Reshaping an antibody against a DUF29 protein

One isoleucine in the target's binding site meets the starting antibody Fv in two ways, through nonpolar contact and through a backbone hydrogen bond. The target is a DUF29 domain-containing protein from Oscillatoriophycideae. All structures and outcomes here are computed predictions, and none has been tested at the bench.

Target sequence: MGRSEKTAVKSLSLQITIHLLLYQFWTTERERNSNHWAAEMITFRVQLEDKLTTDLSKFLELELDNIYENARLIAEKKTGLKNLPIICPYSLTQILEKQWFPDTDNQ

Starting antibody: VH: EVQLVESGGGLVQPGGSLRLSCAASGFTYKSRLTHWVRQAPGKGLEWVASIQLTYGYTYYADSVKGRFTISADTSKNTAYLQMNSLRAEDTAVYYCARAERSGGLAYWGQGTLVTVSS VL: DIQMTQSPSSLSASVGDRVTITCRASQSIEKQLAWYQQKPGKAPKLLIYSADILQSGVPSRFSGSRSGTDFTLTISSLQPEDFATYYCQQSYFFPLTFGQGTKVEIK

Structure prediction before any mutation:
Amino acid sequence: MGRSEKTAVKSLSLQITIHLLLYQFWTTERERNSNHWAAEMITFRVQLEDKLTTDLSKFLELELDNIYENARLIAEKKTGLKNLPIICPYSLTQILEKQWFPDTDNQ
Amino acid sequence: EVQLVESGGGLVQPGGSLRLSCAASGFTYKSRLTHWVRQAPGKGLEWVASIQLTYGYTYYADSVKGRFTISADTSKNTAYLQMNSLRAEDTAVYYCARAERSGGLAYWGQGTLVTVSS
Amino acid sequence: DIQMTQSPSSLSASVGDRVTITCRASQSIEKQLAWYQQKPGKAPKLLIYSADILQSGVPSRFSGSRSGTDFTLTISSLQPEDFATYYCQQSYFFPLTFGQGTKVEIK
């Protein structure tokens, strides 16, 4: 069992990953919004940490490519950006780390 | 067994249309991009279009934008490339391809030839 | 758009030779670089993905490496079945782009 738990951790991981993409790549909005996006990511990461088990972490590793594909598509729709990485640029460790934020110099 | 099979190529006059198909088997089709890549005779590889199968988002090379439409029918595990307003420079072998995990295109069909000539 | 500049365009080599093909990206693509082999009348075959990871079933004489935006395919001891055209390809951003190819011919 655990379908409800799997859905919850996927949804939180999806939200974190969307915000990582906004933070890293939506440069025209970053100066205004980066603190808000960072705060939202920390909130989602705290909630995810509270739900995560060893089995759910393994589940997220297996699902990471699918979660990222959805996050990329949602971020493209939100931002109008066409140049988001096709392949997930984040490890699960990076997604989960509350104080980690991507380097913004690679624009 | 993972397979991609293209069909629908042929000879067509400039300004004409063709519809290519890429039938897939052995994949979890919903979670992956399907790509069309073409190769003109004696030339290199050129990406043409991609579709994200779950949500239907599409991406096109500038050279085909507005003339080609990529689509998919997930109930048939098949992607399509509708090619309109064909030009001589569209003459090529058309491959469909998919990545396994890492962006490398591990799976390719055999290709289908499109010839645009008077 | 990311240009992939591949060199040489062609080379002649003998069975047993060490062969090196290079590919340069016009901007950072991280490690999102693949190498393909193509024989006449056949679809391309993936050799290397993620710059340096050997695809399953590919002989160990093939290897890939990266230094910044410069990528190298090496065949340590050329075999008769290795006479083919080789392409690099980036999958970091749309549009997907390929190098122009390197034809490896028998001397």

Numbering is sequential along each chain. Residues marked VH or VL belong to the antibody, and unmarked ones to the target.

That isoleucine, Ile86, lies in a loop running from Lys82 to Ile87, which faces VL Gln32, VL Tyr92, VL Phe93 and VL Phe94. A helical stretch bearing Asp65, Glu69, Asn70, Arg72 and Leu73 faces VH. Each candidate is compared with the parent sequence, the best so far, and its swaps are kept only if it wins.

With arginine in place of VH Gly103 and isoleucine in place of VL Phe93, does binding go down? Yes, it is predicted to fall. The phenylalanine lies along Asn83, Leu84 and Pro85, while the glycine only grazes Ile87. Arginine may crowd that spot, but the candidate has no reliable pose to show it.

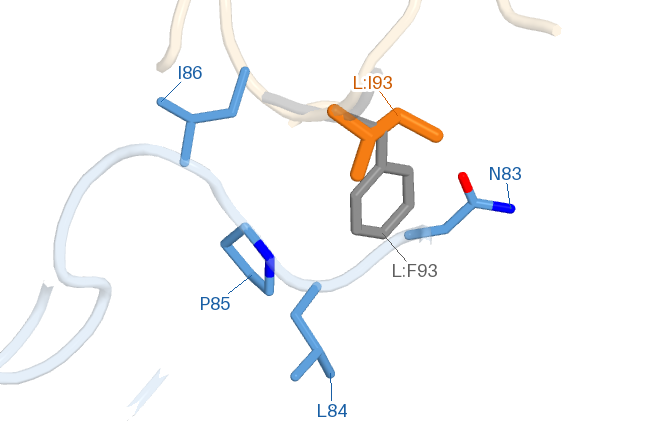
Isoleucine in place of VL Phe93 near Asn83, Leu84, Pro85 and Ile86, with the old side chain gray, the new one orange and the target's residues blue. Each close-up shows one of several predicted models, with close polar atoms joined by dashes; only those that persist from model to model count as bonds in the text.

What is the verdict on histidine in place of both VH Arg101 and VL Phe94? Unfavorable: much weaker predicted binding. The arginine sits at the edge of Asp65 and Ile87, and the phenylalanine covers Ile86. No dependable pose emerges, though histidine is probably a poorer partner for a greasy isoleucine.

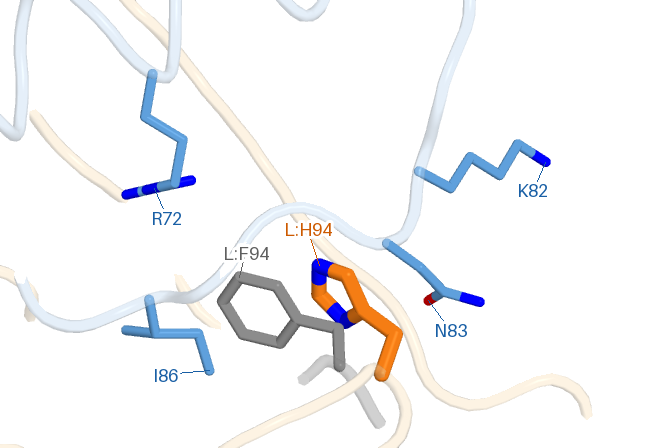
Histidine in place of VL Phe94, overlaid on the parent's pose near Arg72, Lys82, Asn83 and Ile86.

True or false: phenylalanine in place of VH Leu33 and valine in place of VL Phe93 would boost affinity. True, predicted affinity rises, and both swaps stay. The leucine hardly reaches Ile86, whereas the new ring rests against it and Glu69. Valine retains only Asn83, but VH Arg32 gains a hydrogen bond to the Ile86 backbone. Better filling around Ile86 may outweigh the contact given up.

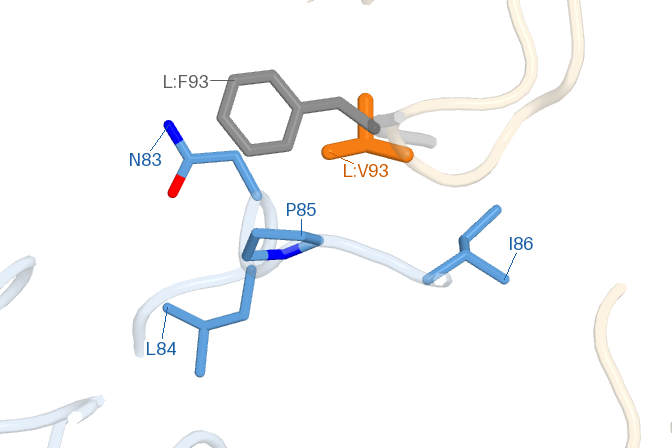
Valine in place of VL Phe93, beside Asn83, Leu84, Pro85 and Ile86.

Is binding increased, decreased or unchanged by threonine in place of VH Tyr55 and leucine in place of VH Tyr57? Sharply decreased, in the prediction. These CDR-H2 tyrosines cover Asn66, Glu69, Asn70 and Leu73 between them, and both hydrogen-bond to Asn70. The candidate's placement is uncertain, perhaps because losing both rings uncovers too much helix.

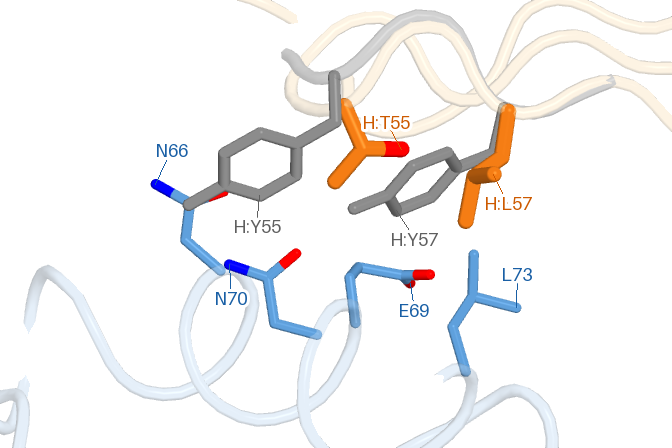
Threonine in place of VH Tyr55 and leucine in place of VH Tyr57, overlaid on the parent's pose by Asn66, Glu69, Asn70 and Leu73.

Does a candidate with threonine in place of VH Arg32 and proline in place of VL Tyr92 outperform the parent sequence? No, its predicted binding is far poorer, with no trustworthy pose. The arginine forms a salt bridge with Glu69, and both old residues hydrogen-bond to the Ile86 backbone. Threonine is short and uncharged, and proline has no backbone NH, so either could undo an anchor.

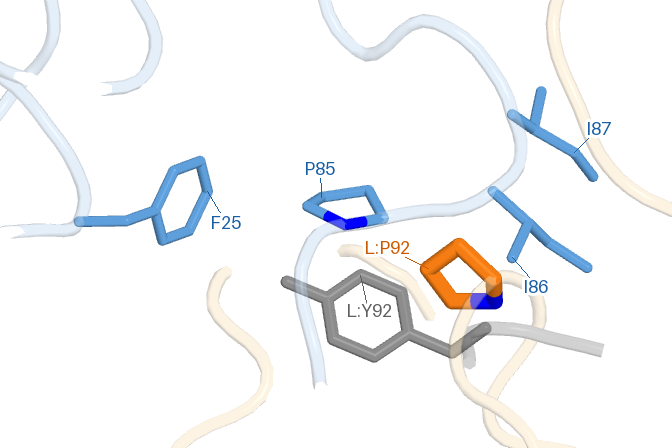
Proline in place of VL Tyr92, near Phe25, Pro85, Ile86 and Ile87.

Does binding drop with arginine in place of VH Tyr57, histidine in place of VL Tyr92 and isoleucine in place of VL Phe94? Yes, it is expected to. The VL replacements keep their loop contacts, and the arginine touches Glu69 and Leu73 without the tyrosine's bond to Asn70. The pose shifts, however: VH Arg32 trades its Glu69 salt bridge for one with Asp65 and releases the Ile86 backbone.

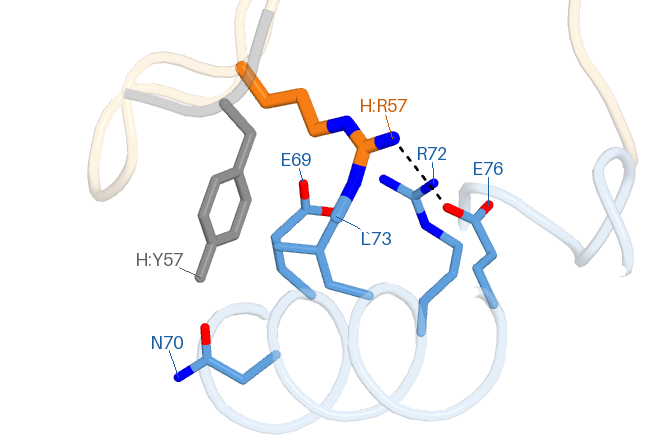
Arginine in place of VH Tyr57, among Glu69, Asn70, Arg72 and Leu73.

What is the verdict on lysine in place of VH Tyr57 and leucine in place of VH Tyr59? Unfavorable: computed binding is far weaker, and the pose is unresolved. Leucine cannot reproduce the hydrogen bond from VH Tyr59 to Arg72. Lysine removes the ring beside Asn70 and Leu73, and its charge may also repel Arg72.

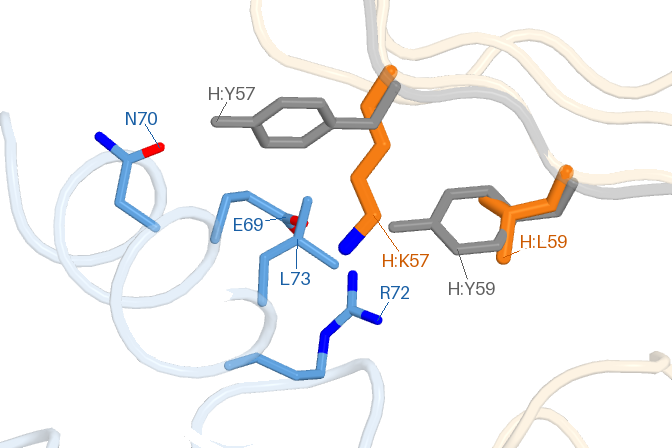
Lysine in place of VH Tyr57 and leucine in place of VH Tyr59, overlaid on the parent's pose by Glu69, Asn70, Arg72 and Leu73.

True or false: serine in place of VH Gln52 and phenylalanine in place of VH Tyr55 would raise affinity. True, modelled affinity goes up, and both join the parent sequence. Serine hydrogen-bonds to Glu69, which the glutamine only leans against. Phenylalanine gives up the bond to Asn70 yet still covers Asn66, Glu69 and Asn70, suggesting that the ring matters more than its hydroxyl. VH Arg32 exchanges its Ile86 bond for one to Asn66.

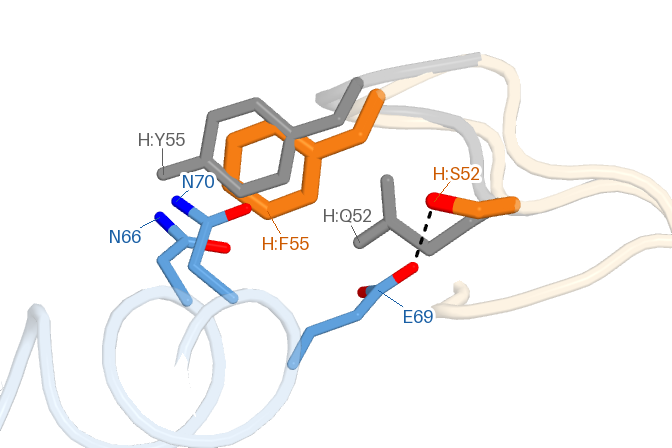
Serine in place of VH Gln52 and phenylalanine in place of VH Tyr55, with Asn66, Glu69 and Asn70.

How would one classify the effect of serine in place of VH Tyr57, tyrosine in place of VL Ser91 and leucine in place of VL Val93? Predicted binding is increased, and all three carry forward. In CDR-L3, tyrosine reaches Ile87 where serine only brushes Ile86, and leucine adds Leu84 to the Asn83 contact. VH Ser57 keeps only Leu73, which VH Phe55 now also meets, and VH Arg32 regains the Ile86 backbone. Fuller nonpolar cover of the loop is a plausible reason.

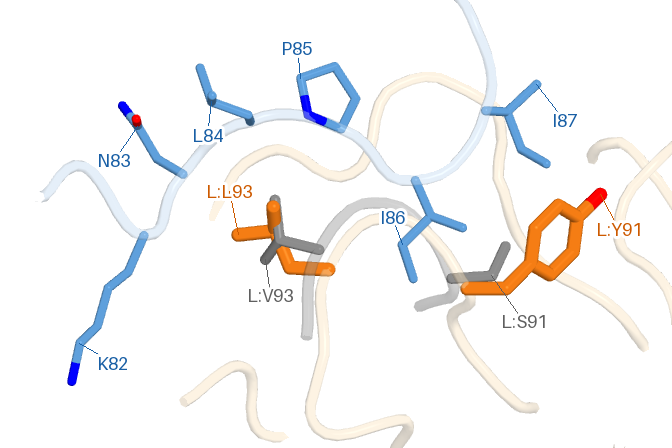
Tyrosine in place of VL Ser91 and leucine in place of VL Val93, along the loop from Lys82 to Ile87.

Do valine in place of VH Phe55, arginine in place of VL Tyr91 and tyrosine in place of VL Phe94 beat the parent sequence? No, predicted binding falls far short. The VL replacements still meet Ile87 and Ile86, but the smaller valine loses Asn70. VH Arg32 drops its Ile86 bond and VH Arg101 its salt bridge to Asp65, so the harm may spread beyond the swapped positions.

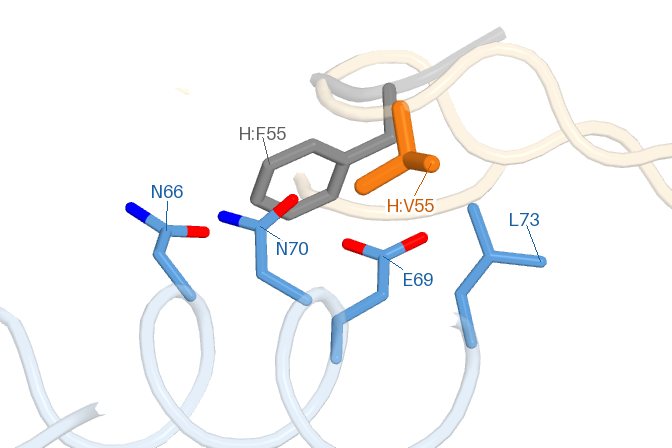
Valine in place of VH Phe55, facing Asn66, Glu69, Asn70 and Leu73.

Does binding go down with tryptophan in place of VH Phe55 and tyrosine in place of VL Phe94? Yes, steeply in the model. Tryptophan keeps the helix contacts and adds a hydrogen bond to Asn70, and tyrosine stays on Ile86. Yet VH Arg32 loses the Ile86 backbone and VH Ser57 loses Leu73. Either larger side chain might unsettle its neighbors.

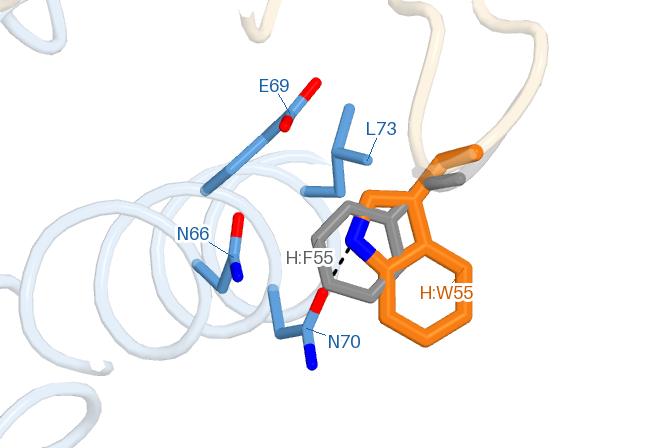
Tryptophan in place of VH Phe55, facing Asn66, Glu69, Asn70 and Leu73.

What is the verdict on leucine in place of VH Thr54 and methionine in place of VL Gln32? Unfavorable: weaker computed binding. Leucine firms up a faint contact with Asn66, and methionine spreads from Ile87 to Pro85 and Pro89. Meanwhile VH Ser57 leaves Leu73 and VL Leu93 leaves Leu84, so the new contacts seem to come at the expense of existing ones.

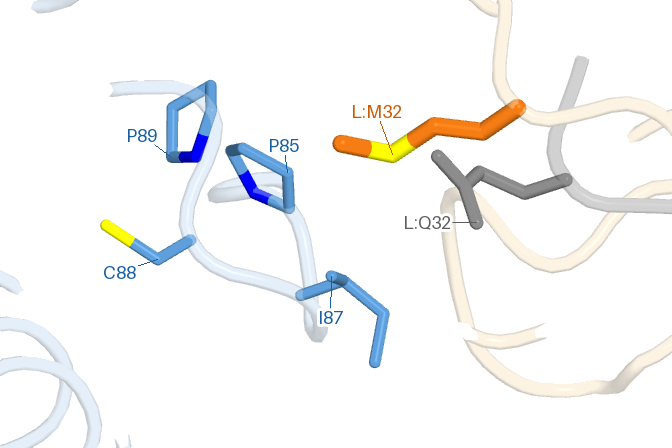
Methionine in place of VL Gln32, beside Pro85, Ile87, Cys88 and Pro89.

True or false: tryptophan in place of VH Arg32 and leucine in place of VL Gln32 would boost affinity. False; predicted affinity plunges. The arginine links Asp65, Glu69 and Ile86, whereas tryptophan only skims Asp65. Leucine also loosens the glutamine's contact with Ile87. Bulk is apparently no substitute for a long, charged hydrogen-bond donor between helix and loop.

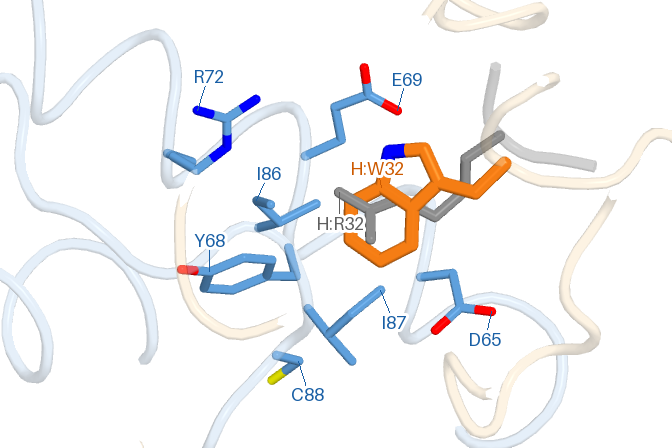
Tryptophan in place of VH Arg32, near Asp65, Glu69, Arg72 and Ile86.

Is binding increased, decreased or unchanged by phenylalanine in place of both VL Tyr92 and VL Leu93? Decreased, according to the model. VL Phe92 preserves the Pro85 contact and Ile86 backbone bond, and VL Phe93 adds Pro85 to the leucine's partners. But VH Arg32 turns from Ile86 to Asn66 and VL Gln32 loses Ile87, which may cost more than the ring gains.

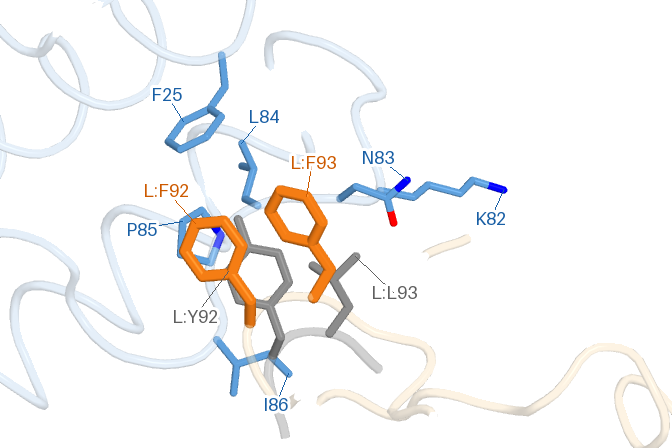
Phenylalanine in place of VL Tyr92 and VL Leu93, near Asn83, Leu84, Pro85 and Ile86.

Does a candidate with arginine in place of VL Tyr91 and glutamate in place of VL Leu93 outperform the parent sequence? No, it is predicted to bind much more weakly, and cannot be placed reliably. The old residues cover Ile87, Asn83 and Leu84. Burying charges against this largely nonpolar loop is probably costly.

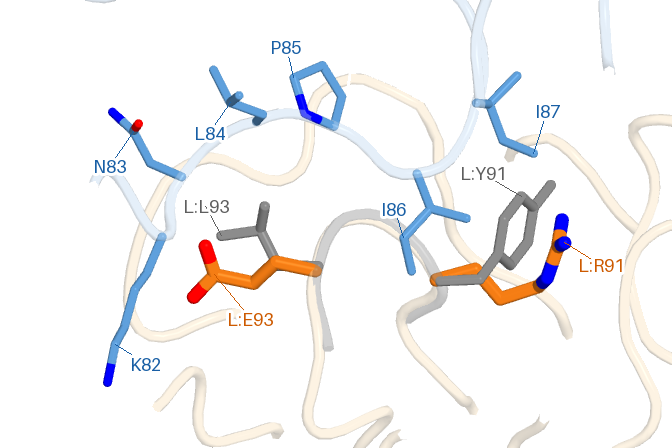
Arginine in place of VL Tyr91 and glutamate in place of VL Leu93, overlaid on the parent's pose along Lys82 to Ile87.

With methionine in place of VH Ser52 and lysine in place of VH Arg101, does binding decline? Yes, in the prediction. Methionine sits closer against Glu69 than the serine now does, but lysine loses the salt bridge to Asp65. Keeping the charge seems insufficient without arginine's reach and broad tip.

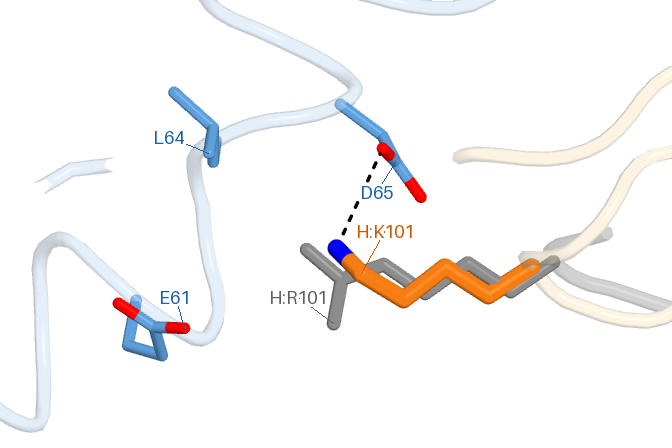
Lysine in place of VH Arg101, near Glu61, Leu64 and Asp65.

What is the verdict on aspartate in place of VH Gly56, asparagine in place of VH Glu100 and isoleucine in place of VL Leu96? Unfavorable: far weaker expected binding. Isoleucine improves a marginal contact with Ile86, and neither VH position steadily touches the target before or after. Even so, VH Arg32 loses Asp65 and its Glu69 salt bridge. The swaps' own contacts do not explain this.

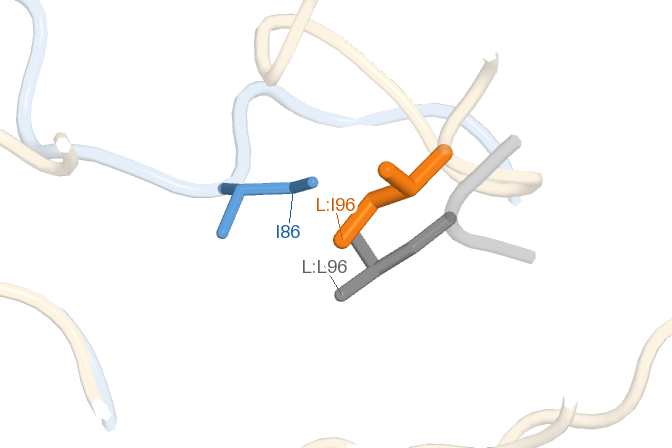
Isoleucine in place of VL Leu96, next to Ile86.

True or false: glutamate in place of VH Ser57 and asparagine in place of VL Tyr92 would strengthen binding. False; predicted affinity drops sharply. Glutamate still touches Leu73, though it brings a charge to a nonpolar neighbor. Asparagine keeps the Ile86 backbone bond but leaves Pro85, suggesting that this bond needs a ring alongside it.

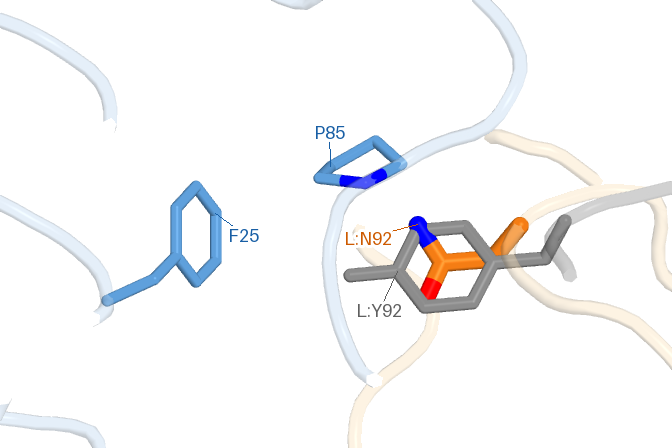
Asparagine in place of VL Tyr92, near Phe25 and Pro85.

The best design overall carries VH Phe33, VH Ser52, VH Phe55, VH Ser57, VL Tyr91 and VL Leu93. It has a confidently modelled interface and is predicted to bind far better than the start.

Final antibody: VH: EVQLVESGGGLVQPGGSLRLSCAASGFTYKSRFTHWVRQAPGKGLEWVASISLTFGSTYYADSVKGRFTISADTSKNTAYLQMNSLRAEDTAVYYCARAERSGGLAYWGQGTLVTVSS VL: DIQMTQSPSSLSASVGDRVTITCRASQSIEKQLAWYQQKPGKAPKLLIYSADILQSGVPSRFSGSRSGTDFTLTISSLQPEDFATYYCQQYYLFPLTFGQGTKVEIK

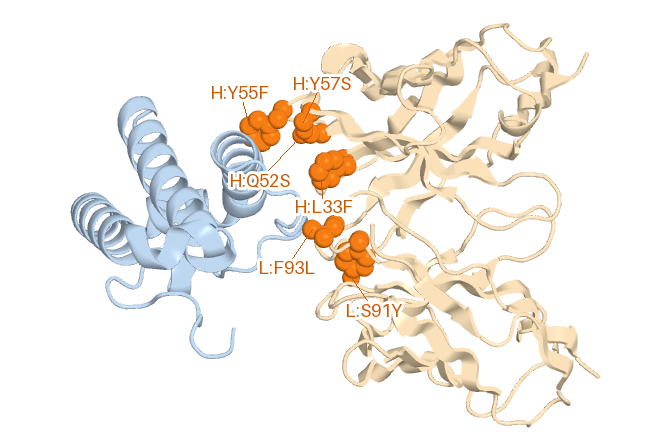
The whole final complex, with the target pale blue, the antibody pale orange and the side chains that differ from the start as orange spheres.

What does this target want from a binder? Because the swaps come in groups, any single position's role is an inference. On the helix, the predictions favor arginine at VH 32, linking Glu69 to the Ile86 backbone, and arginine at VH 101 for Asp65. They also favor phenylalanine at VH 55 over Glu69, Asn70 and Leu73, small serines at VH 52 and VH 57, and hydrogen-bonding tyrosines at VH 29 and VH 59 for Asp65 and Arg72.

On the loop, they favor tyrosine at VL 91 and glutamine at VL 32 against Ile87, tyrosine at VL 92 for Pro85 and the Ile86 backbone, leucine at VL 93 for Asn83 and Leu84, and phenylalanine at VL 94 over Ile86. They argue against charges facing that loop or at VH 57, against replacing either arginine, and against extra bulk that displaces existing contacts.